Designing a nanobody against a peptidase S26 domain-containing protein

A phenylalanine on a target loop sits at the heart of this site, its ring surrounded by framework and CDR side chains of the starting nanobody. The target is a peptidase S26 domain-containing protein from Pentapetalae, and the sequence may be just one domain of it. Binding has not been measured; every structure and outcome here is a computed prediction.

Target sequence: MGLGNLKQLAPFIKEAFQHTLLVAKFLCGIHVTNTYLCTFALTQGPSMLPTFSLTGDLILAEKLSTRFEKMQQGDVVLVRSPENPRKIVVKRLMGMGGDTVKYAAGPGNNDKKDTIVVPDGHVWIEGDNKFDTNDSKKFGPVPYGLVQGRVFWIVWPPENFGSVGREVR

Starting nanobody: QVQLQESGGGLVQAGGSLRLSCAASAAISSFDVVGWYRQAPGKERAAAAAAFKGGGTYAADSVKGRFTISRDNAKNTVYLQMNSLKPEDTAVYYCAAYPYPPYAPGYWGQGTQVTVSS

In silico complex, binder last:
Amino acid sequence: MGLGNLKQLAPFIKEAFQHTLLVAKFLCGIHVTNTYLCTFALTQGPSMLPTFSLTGDLILAEKLSTRFEKMQQGDVVLVRSPENPRKIVVKRLMGMGGDTVKYAAGPGNNDKKDTIVVPDGHVWIEGDNKFDTNDSKKFGPVPYGLVQGRVFWIVWPPENFGSVGREVR
Amino acid sequence: QVQLQESGGGLVQAGGSLRLSCAASAAISSFDVVGWYRQAPGKERAAAAAAFKGGGTYAADSVKGRFTISRDNAKNTVYLQMNSLKPEDTAVYYCAAYPYPPYAPGYWGQGTQVTVSS
């Protein structure tokens, strides 16, 4: 290949490089967003009824509140299960380190409430379904490091599309 | 102050059916969820089934397909239809109601005994 042929190809090589760089920037942006900013998740199971459906919702979670420890009581959070570290569960944040949380003393015993002061570096999480107790009422406070993000939006199904509210108390 | 009164318990042969009723002193349409817990002798109280305001239902795996829960808002009553009863279903059944939002204190009935003989 002669030197003149290379000079004639230079505009096309530059354009190809610019498009490749644009695609690389886009892919890096997707990676950074998914890793540090927000992510999609599918919910499963009965623990968040009626907030999420039993068959599952596609939800959107943000990671900035988790990274900067700006989460608030009543937020819906993604948490790596302390019982099965391969599983991510969705629960409602009821308290953070230093908070006092009242919770049902046993399965279905709302007339008798126990109190706990959440240890530093931990969170207390509960499902919205009062008939499902696979949450901190069963396994106690959860280390904050297991919290993966804050859920703020339901993307699918269309019937449930919208923001996920903060519910306190 | 809401009062819940269970009825319909009793003795039944294995494979039989019972229907439990839970009558509320206030409109059950005001509750986010109304359902049933049960406590077998020597065991902890466990959830059996629940009916949510939006029409969804929940049933524990041990009773799924055998128990059916329904709400009658006009009568302020929640029903638990129990079919194909087994001796392990023997328990005291408690009705429970939770107002909205779901974090508010719940209301409980006194319980009704269900005994399933083999």

Numbering is sequential along each chain, not by an antibody scheme. The phenylalanine is target Phe131, met at the start by binder Val33, Tyr37, Ala47, Ala50, Tyr58 and Tyr98. Each mutant is made from the incumbent, the best design so far, and compared with it.

The first mutant combines Y58I in CDR2 with P102K in CDR3. Binder Tyr58 rests against target Pro46 and Phe131, while Pro102 only grazes target Lys130. The mutant scores below the incumbent and is dropped. It cannot be placed reliably on the target, so losing the tyrosine ring is only one possible cause.

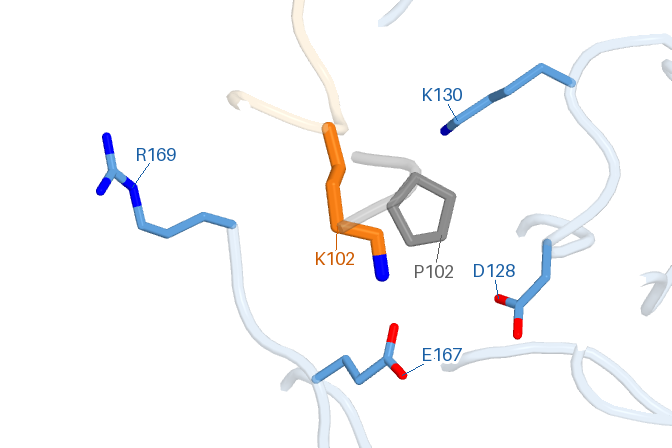
P102K is overlaid on the earlier pose, old side chain gray and new one orange, with target Asp128, Lys130, Glu167 and Arg169 in blue. Here and below, any dashes link polar atoms that lie close in one sampled model; the text goes by what most predictions agree on, which may be fewer bonds.

F52H and Y98W exchange aromatic rings. Phe52 in CDR2 lies against target Leu49, Pro50 and Asn129; Tyr98 in CDR3 contacts target Lys130 and Phe131 and hydrogen-bonds to Asn110. The pair is disfavored by the calculation. No dependable pose emerges: histidine may be too polar for the leucine and proline patch, or tryptophan too bulky.

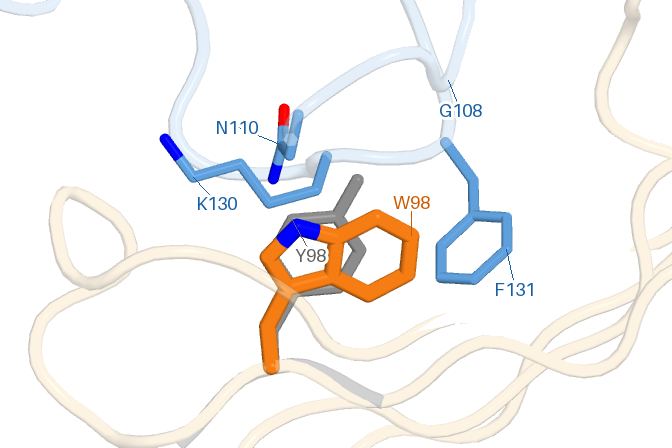
Y98W is overlaid on the earlier pose beside target Gly108, Asn110, Lys130 and Phe131.

V33A trims a CDR1 valine that presses on target Phe131. The edit is predicted to stabilize the complex, and this mutant becomes the incumbent. Ala33 only brushes the ring, while binder Tyr58 gains a hydrogen bond to the Phe131 backbone. Removing the branched side chain may let that loop settle more comfortably.

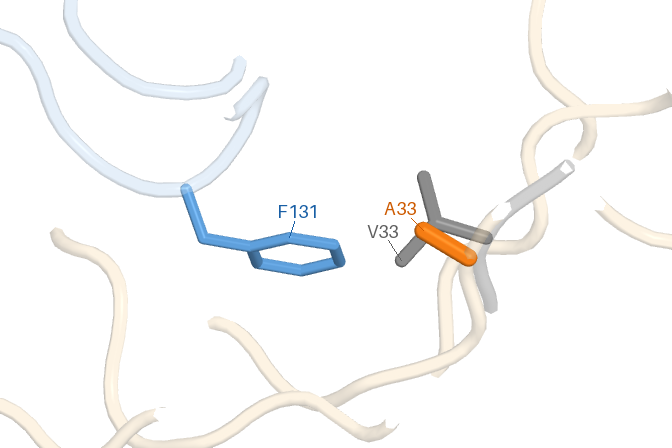
V33A is shown next to target Phe131.

G54N adds a side chain at a CDR2 glycine with no lasting target contact. The mutant scores about level with the incumbent, which stays. Asn54 touches target Pro50 and hydrogen-bonds to its backbone, but binder Tyr58 loses its bond to Phe131, so gain and loss may cancel.

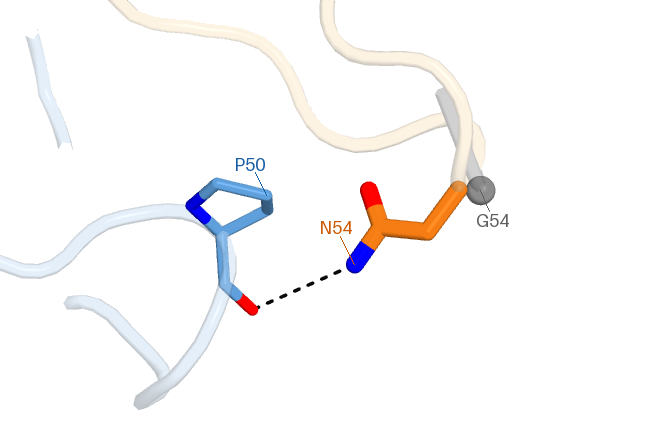
G54N is shown with target Pro50, the old binder overlaid on the new pose.

A33V comes with K53R and G56V in CDR2. Binder Ala33 lightly touches target Phe131, Lys53 grazes target Pro50, and Gly56 has no regular partner. The calculation shows no clear preference, and none of the edits is kept. Val33 leans on Phe131 again, Arg53 finds no stable contact, and Val56 skims target Leu49. The contacts do not explain why restoring valine costs nothing evident here, though the other edits may compensate.

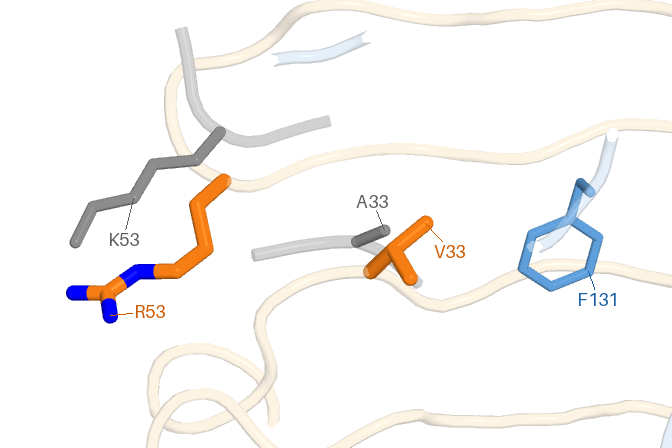
A33V and K53R are shown with target Phe131.

A50L and F52M in CDR2 join Y103H in CDR3. Binder Ala50 sits against target Phe131, Phe52 covers the Leu49 and Pro50 patch, and Tyr103 now lies along target Arg169. By the model, this mutant is far less likely to bind. Its placement is uncertain. Crowding of Phe131 and loss of the flat Phe52 ring are both plausible, but the edits cannot be separated.

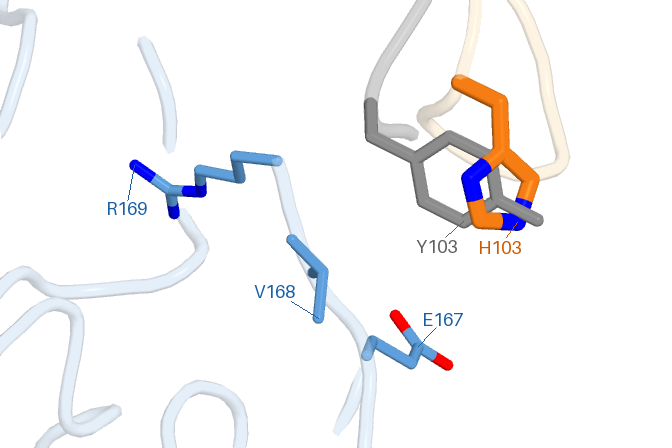
Y103H is overlaid on the earlier pose near target Glu167, Val168 and Arg169.

F52L and G106L replace binder Phe52, on that same patch, and a CDR3 glycine that just reaches target Asn110. The mutant scores far below the incumbent, with no trustworthy pose. Leucine keeps position 52 hydrophobic, so the ring's shape may matter, although Leu106 could also be responsible.

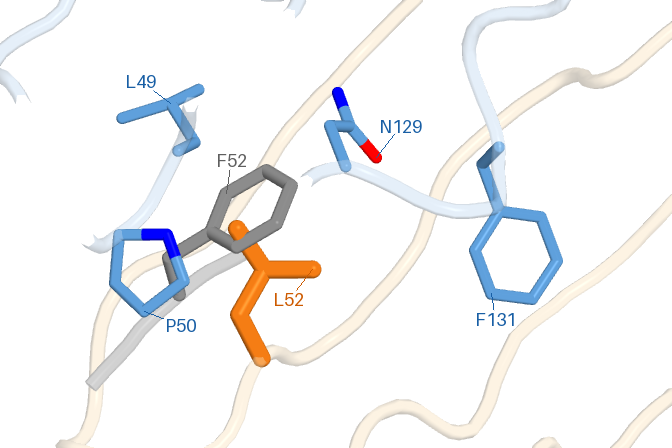
F52L is shown with target Leu49, Pro50, Asn129 and Phe131.

F52L is next paired with Y103L, replacing the binder rings that meet the target's Leu49 and Pro50 patch and its Arg169. The calculation strongly disfavors this mutant and cannot settle its position. Every mutant lacking Phe52 has fallen behind, which suggests that the ring matters, though it is never edited alone.

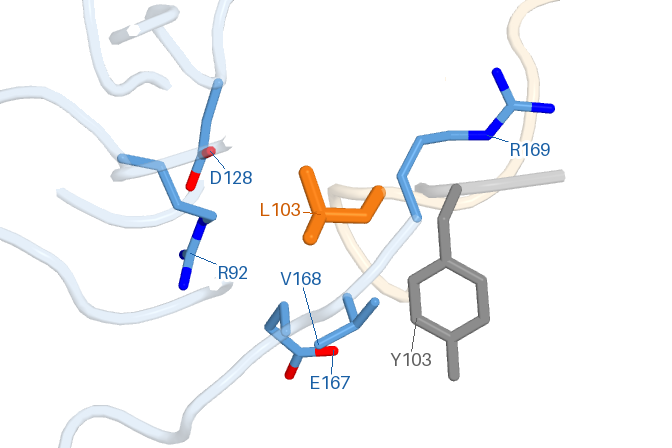
Y103L is shown among target Arg92, Asp128, Glu167, Val168 and Arg169.

G56T and G106R give side chains to binder Gly56, which has no consistent contact, and binder Gly106, which brushes target Asn110. The pair is favored by the calculation, and both edits carry forward. In a shifted pose, Thr56 rests on target Pro50, while Arg106 forms a salt bridge with target Asp111, lies against Pro107 and hydrogen-bonds to the backbone of target Gly106. Binder Asp32 gains a salt bridge to target Arg169, and binder Tyr58 reaches target Leu49. Binder Tyr37 moves from target Gly108 to Pro107, and both tyrosines lose their hydrogen bonds to the target backbone. A long, positive arginine seems well suited to a loop offering an acid and exposed backbone, but threonine may share the credit.

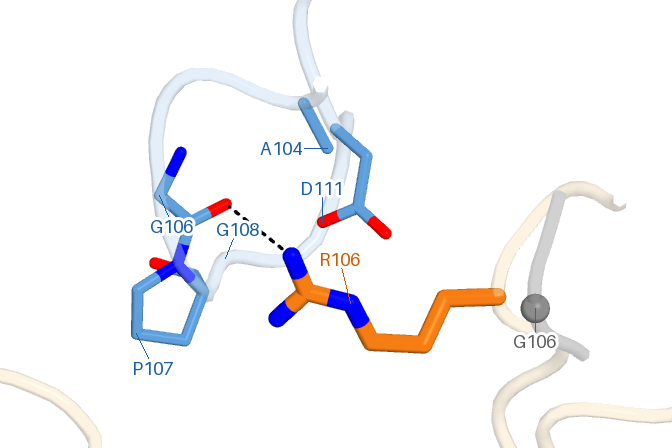
G106R is shown with target Ala104, Gly106, Pro107, Gly108 and Asp111, the old binder overlaid on the new pose.

P102R and R106G move the arginine along CDR3. Binder Pro102 now contacts target Arg169, and Arg106 holds the Asp111 loop. The change is predicted to destabilize the complex. Neither new residue keeps hold of the target, and binder Thr56 leaves Pro50, although framework Tyr37, Arg45 and Ala96 gain contacts. The lost salt bridge is a likely cause; a positive charge near target Arg169 may also hurt.

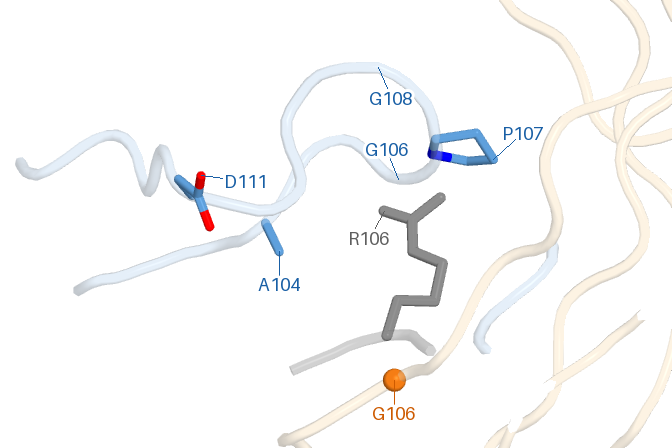
R106G is shown with target Ala104, Gly106, Pro107, Gly108 and Asp111.

Y58T, P101G and Y103W span CDR2 and CDR3. Binder Tyr58 now touches target Pro46, Leu49 and Phe131 and hydrogen-bonds to Asp132; binder Pro101 meets target Arg169, and binder Tyr103 meets target Lys102. Together the edits score far below the incumbent. No reliable contacts can be read, but threonine is probably too short to do the tyrosine's work, and the CDR3 edits may add to the cost.

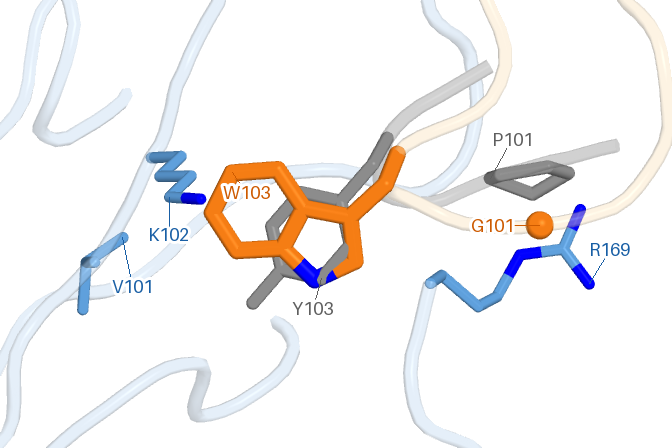
Y103W and P101G are overlaid on the earlier pose near target Val101, Lys102 and Arg169.

A50P changes only the binder alanine that adjoins target Phe131 from CDR2. It is predicted to destabilize the complex greatly, and the pose is unresolved. Proline removes a backbone hydrogen-bond donor and adds bulk, so it may distort the binder's strand or intrude on the ring's space.

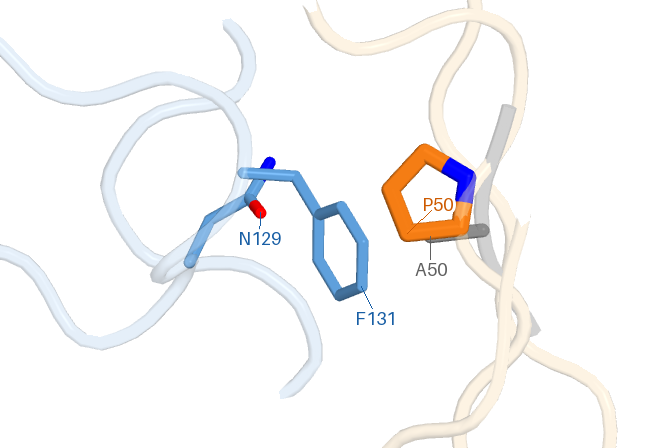
A50P is overlaid on the earlier pose beside target Asn129 and Phe131.

A33P and K53R alter binder Ala33, now snug against target Phe131, and Lys53, which has no persistent contact. By the model, the mutant is about as likely to bind as the incumbent, which remains. Pro33 touches target Lys130 as well as Phe131, while Arg53 stays unengaged. Position 33 appears to have room for a compact proline.

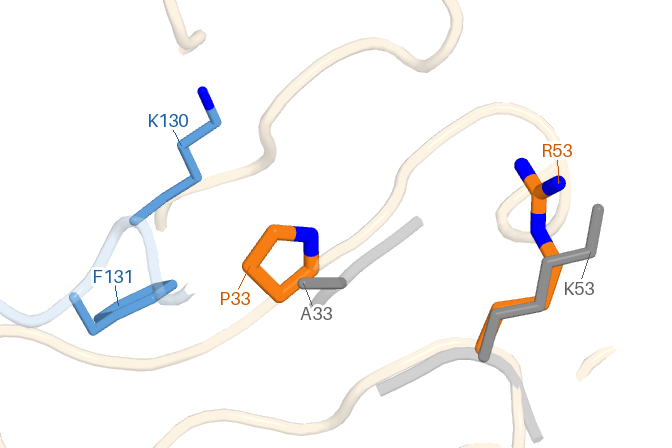
A33P and K53R are shown with target Lys130 and Phe131.

G54N returns alongside Y103G and P105A in CDR3. Binder Gly54 has no settled contact, Tyr103 leans on target Lys102, and Pro105 grazes target Lys113. This mutant scores above the incumbent and replaces it. Asn54 rests on target Pro50, Gly103 skims target Lys130, and Ala105 still just reaches Lys113. The unedited binder Ala104 now fits against target Lys102 and Tyr103. A slimmer, more flexible CDR3 may approach that strand more easily. G54N alone made no clear difference earlier, but in another background, so no single edit can claim the gain.

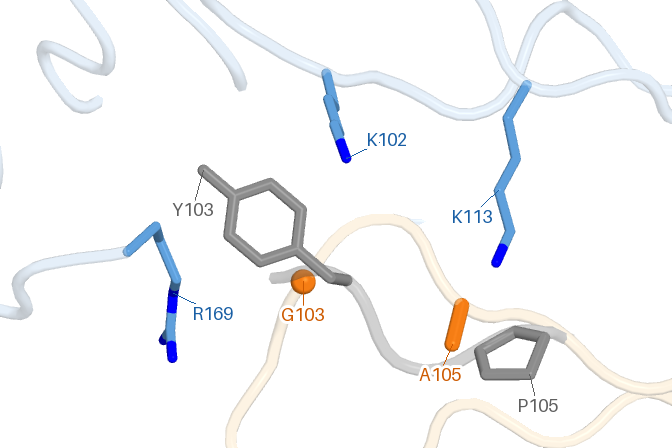
Y103G and P105A are shown with target Lys102, Lys113 and Arg169.

A50W puts an indole where binder Ala50 meets target Phe131. The edit is heavily disfavored by the calculation, which finds no convincing arrangement. Together with proline alone and leucine in combination, it suggests that this position has room for little more than a methyl group.

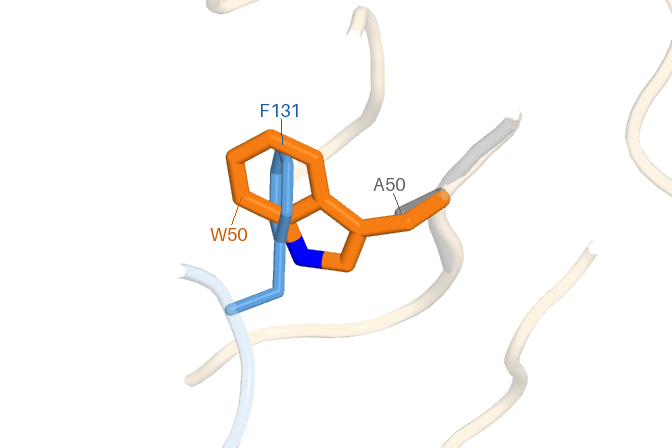
A50W is overlaid on the earlier pose next to target Phe131.

Y58R replaces the binder tyrosine that spans target Pro46, Leu49, Phe131 and Asp132. Binding becomes much less likely, by the model, and the pose is left undefined. Arginine could in principle pair with Asp132, but it probably cannot replace a ring among the nonpolar neighbors. The isoleucine and threonine mutants fit that reading.

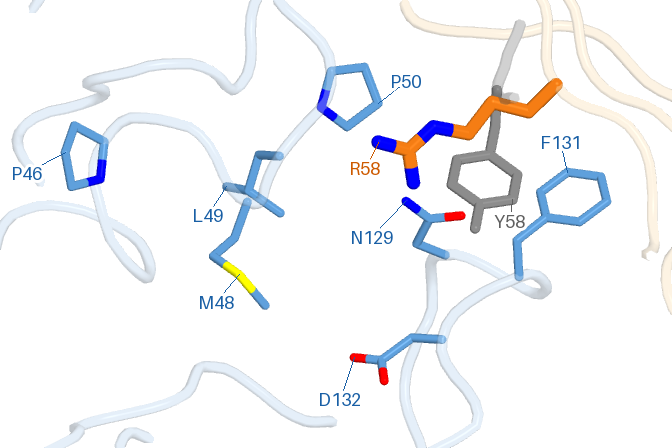
Y58R is shown among target Pro46, Leu49, Pro50, Phe131 and Asp132.

The best design overall carries V33A, G54N, G56T, Y103G, P105A and G106R. It scores far above the starting nanobody, though its interface is predicted with only moderate confidence.

Final sequence: QVQLQESGGGLVQAGGSLRLSCAASAAISSFDAVGWYRQAPGKERAAAAAAFKNGTTYAADSVKGRFTISRDNAKNTVYLQMNSLKPEDTAVYYCAAYPYPPGAARYWGQGTQVTVSS

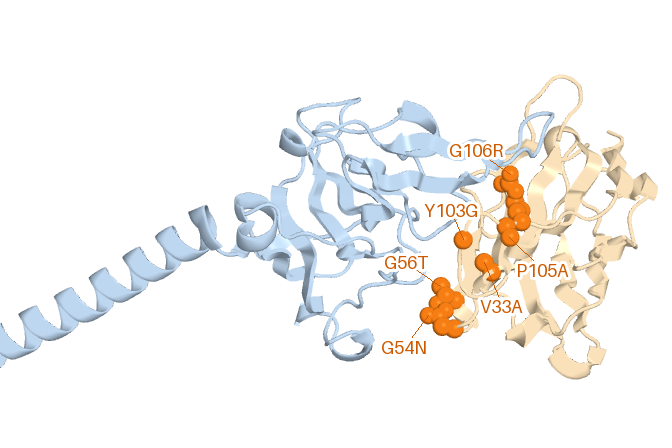
The whole final complex is shown with the target pale blue, the binder pale orange and side chains that differ from the start as orange spheres.

The predictions favor a binder that cradles target Phe131 between small residues, Ala33, Ala47 and Ala50, and the rings of Tyr37, Tyr58 and Tyr98. Single edits give the clearest support for alanine at 50, for tyrosine at 58, where it also hydrogen-bonds to target Asp132, and for alanine at the more forgiving position 33. On the target's Leu49 and Pro50 patch, they favor binder Phe52, with the modest polar side chains of Asn54 and Thr56 alongside. In CDR3 they favor Arg106 facing target Asp111 and small residues at 103 to 105, with Ala104 against the target strand. The preferences for the patch and for CDR3 rest on combined edits and are less certain. The changes to avoid, by the model, are bulk or proline at binder position 50, loss of the Tyr58 ring and, more tentatively, replacement of Phe52 or Arg106.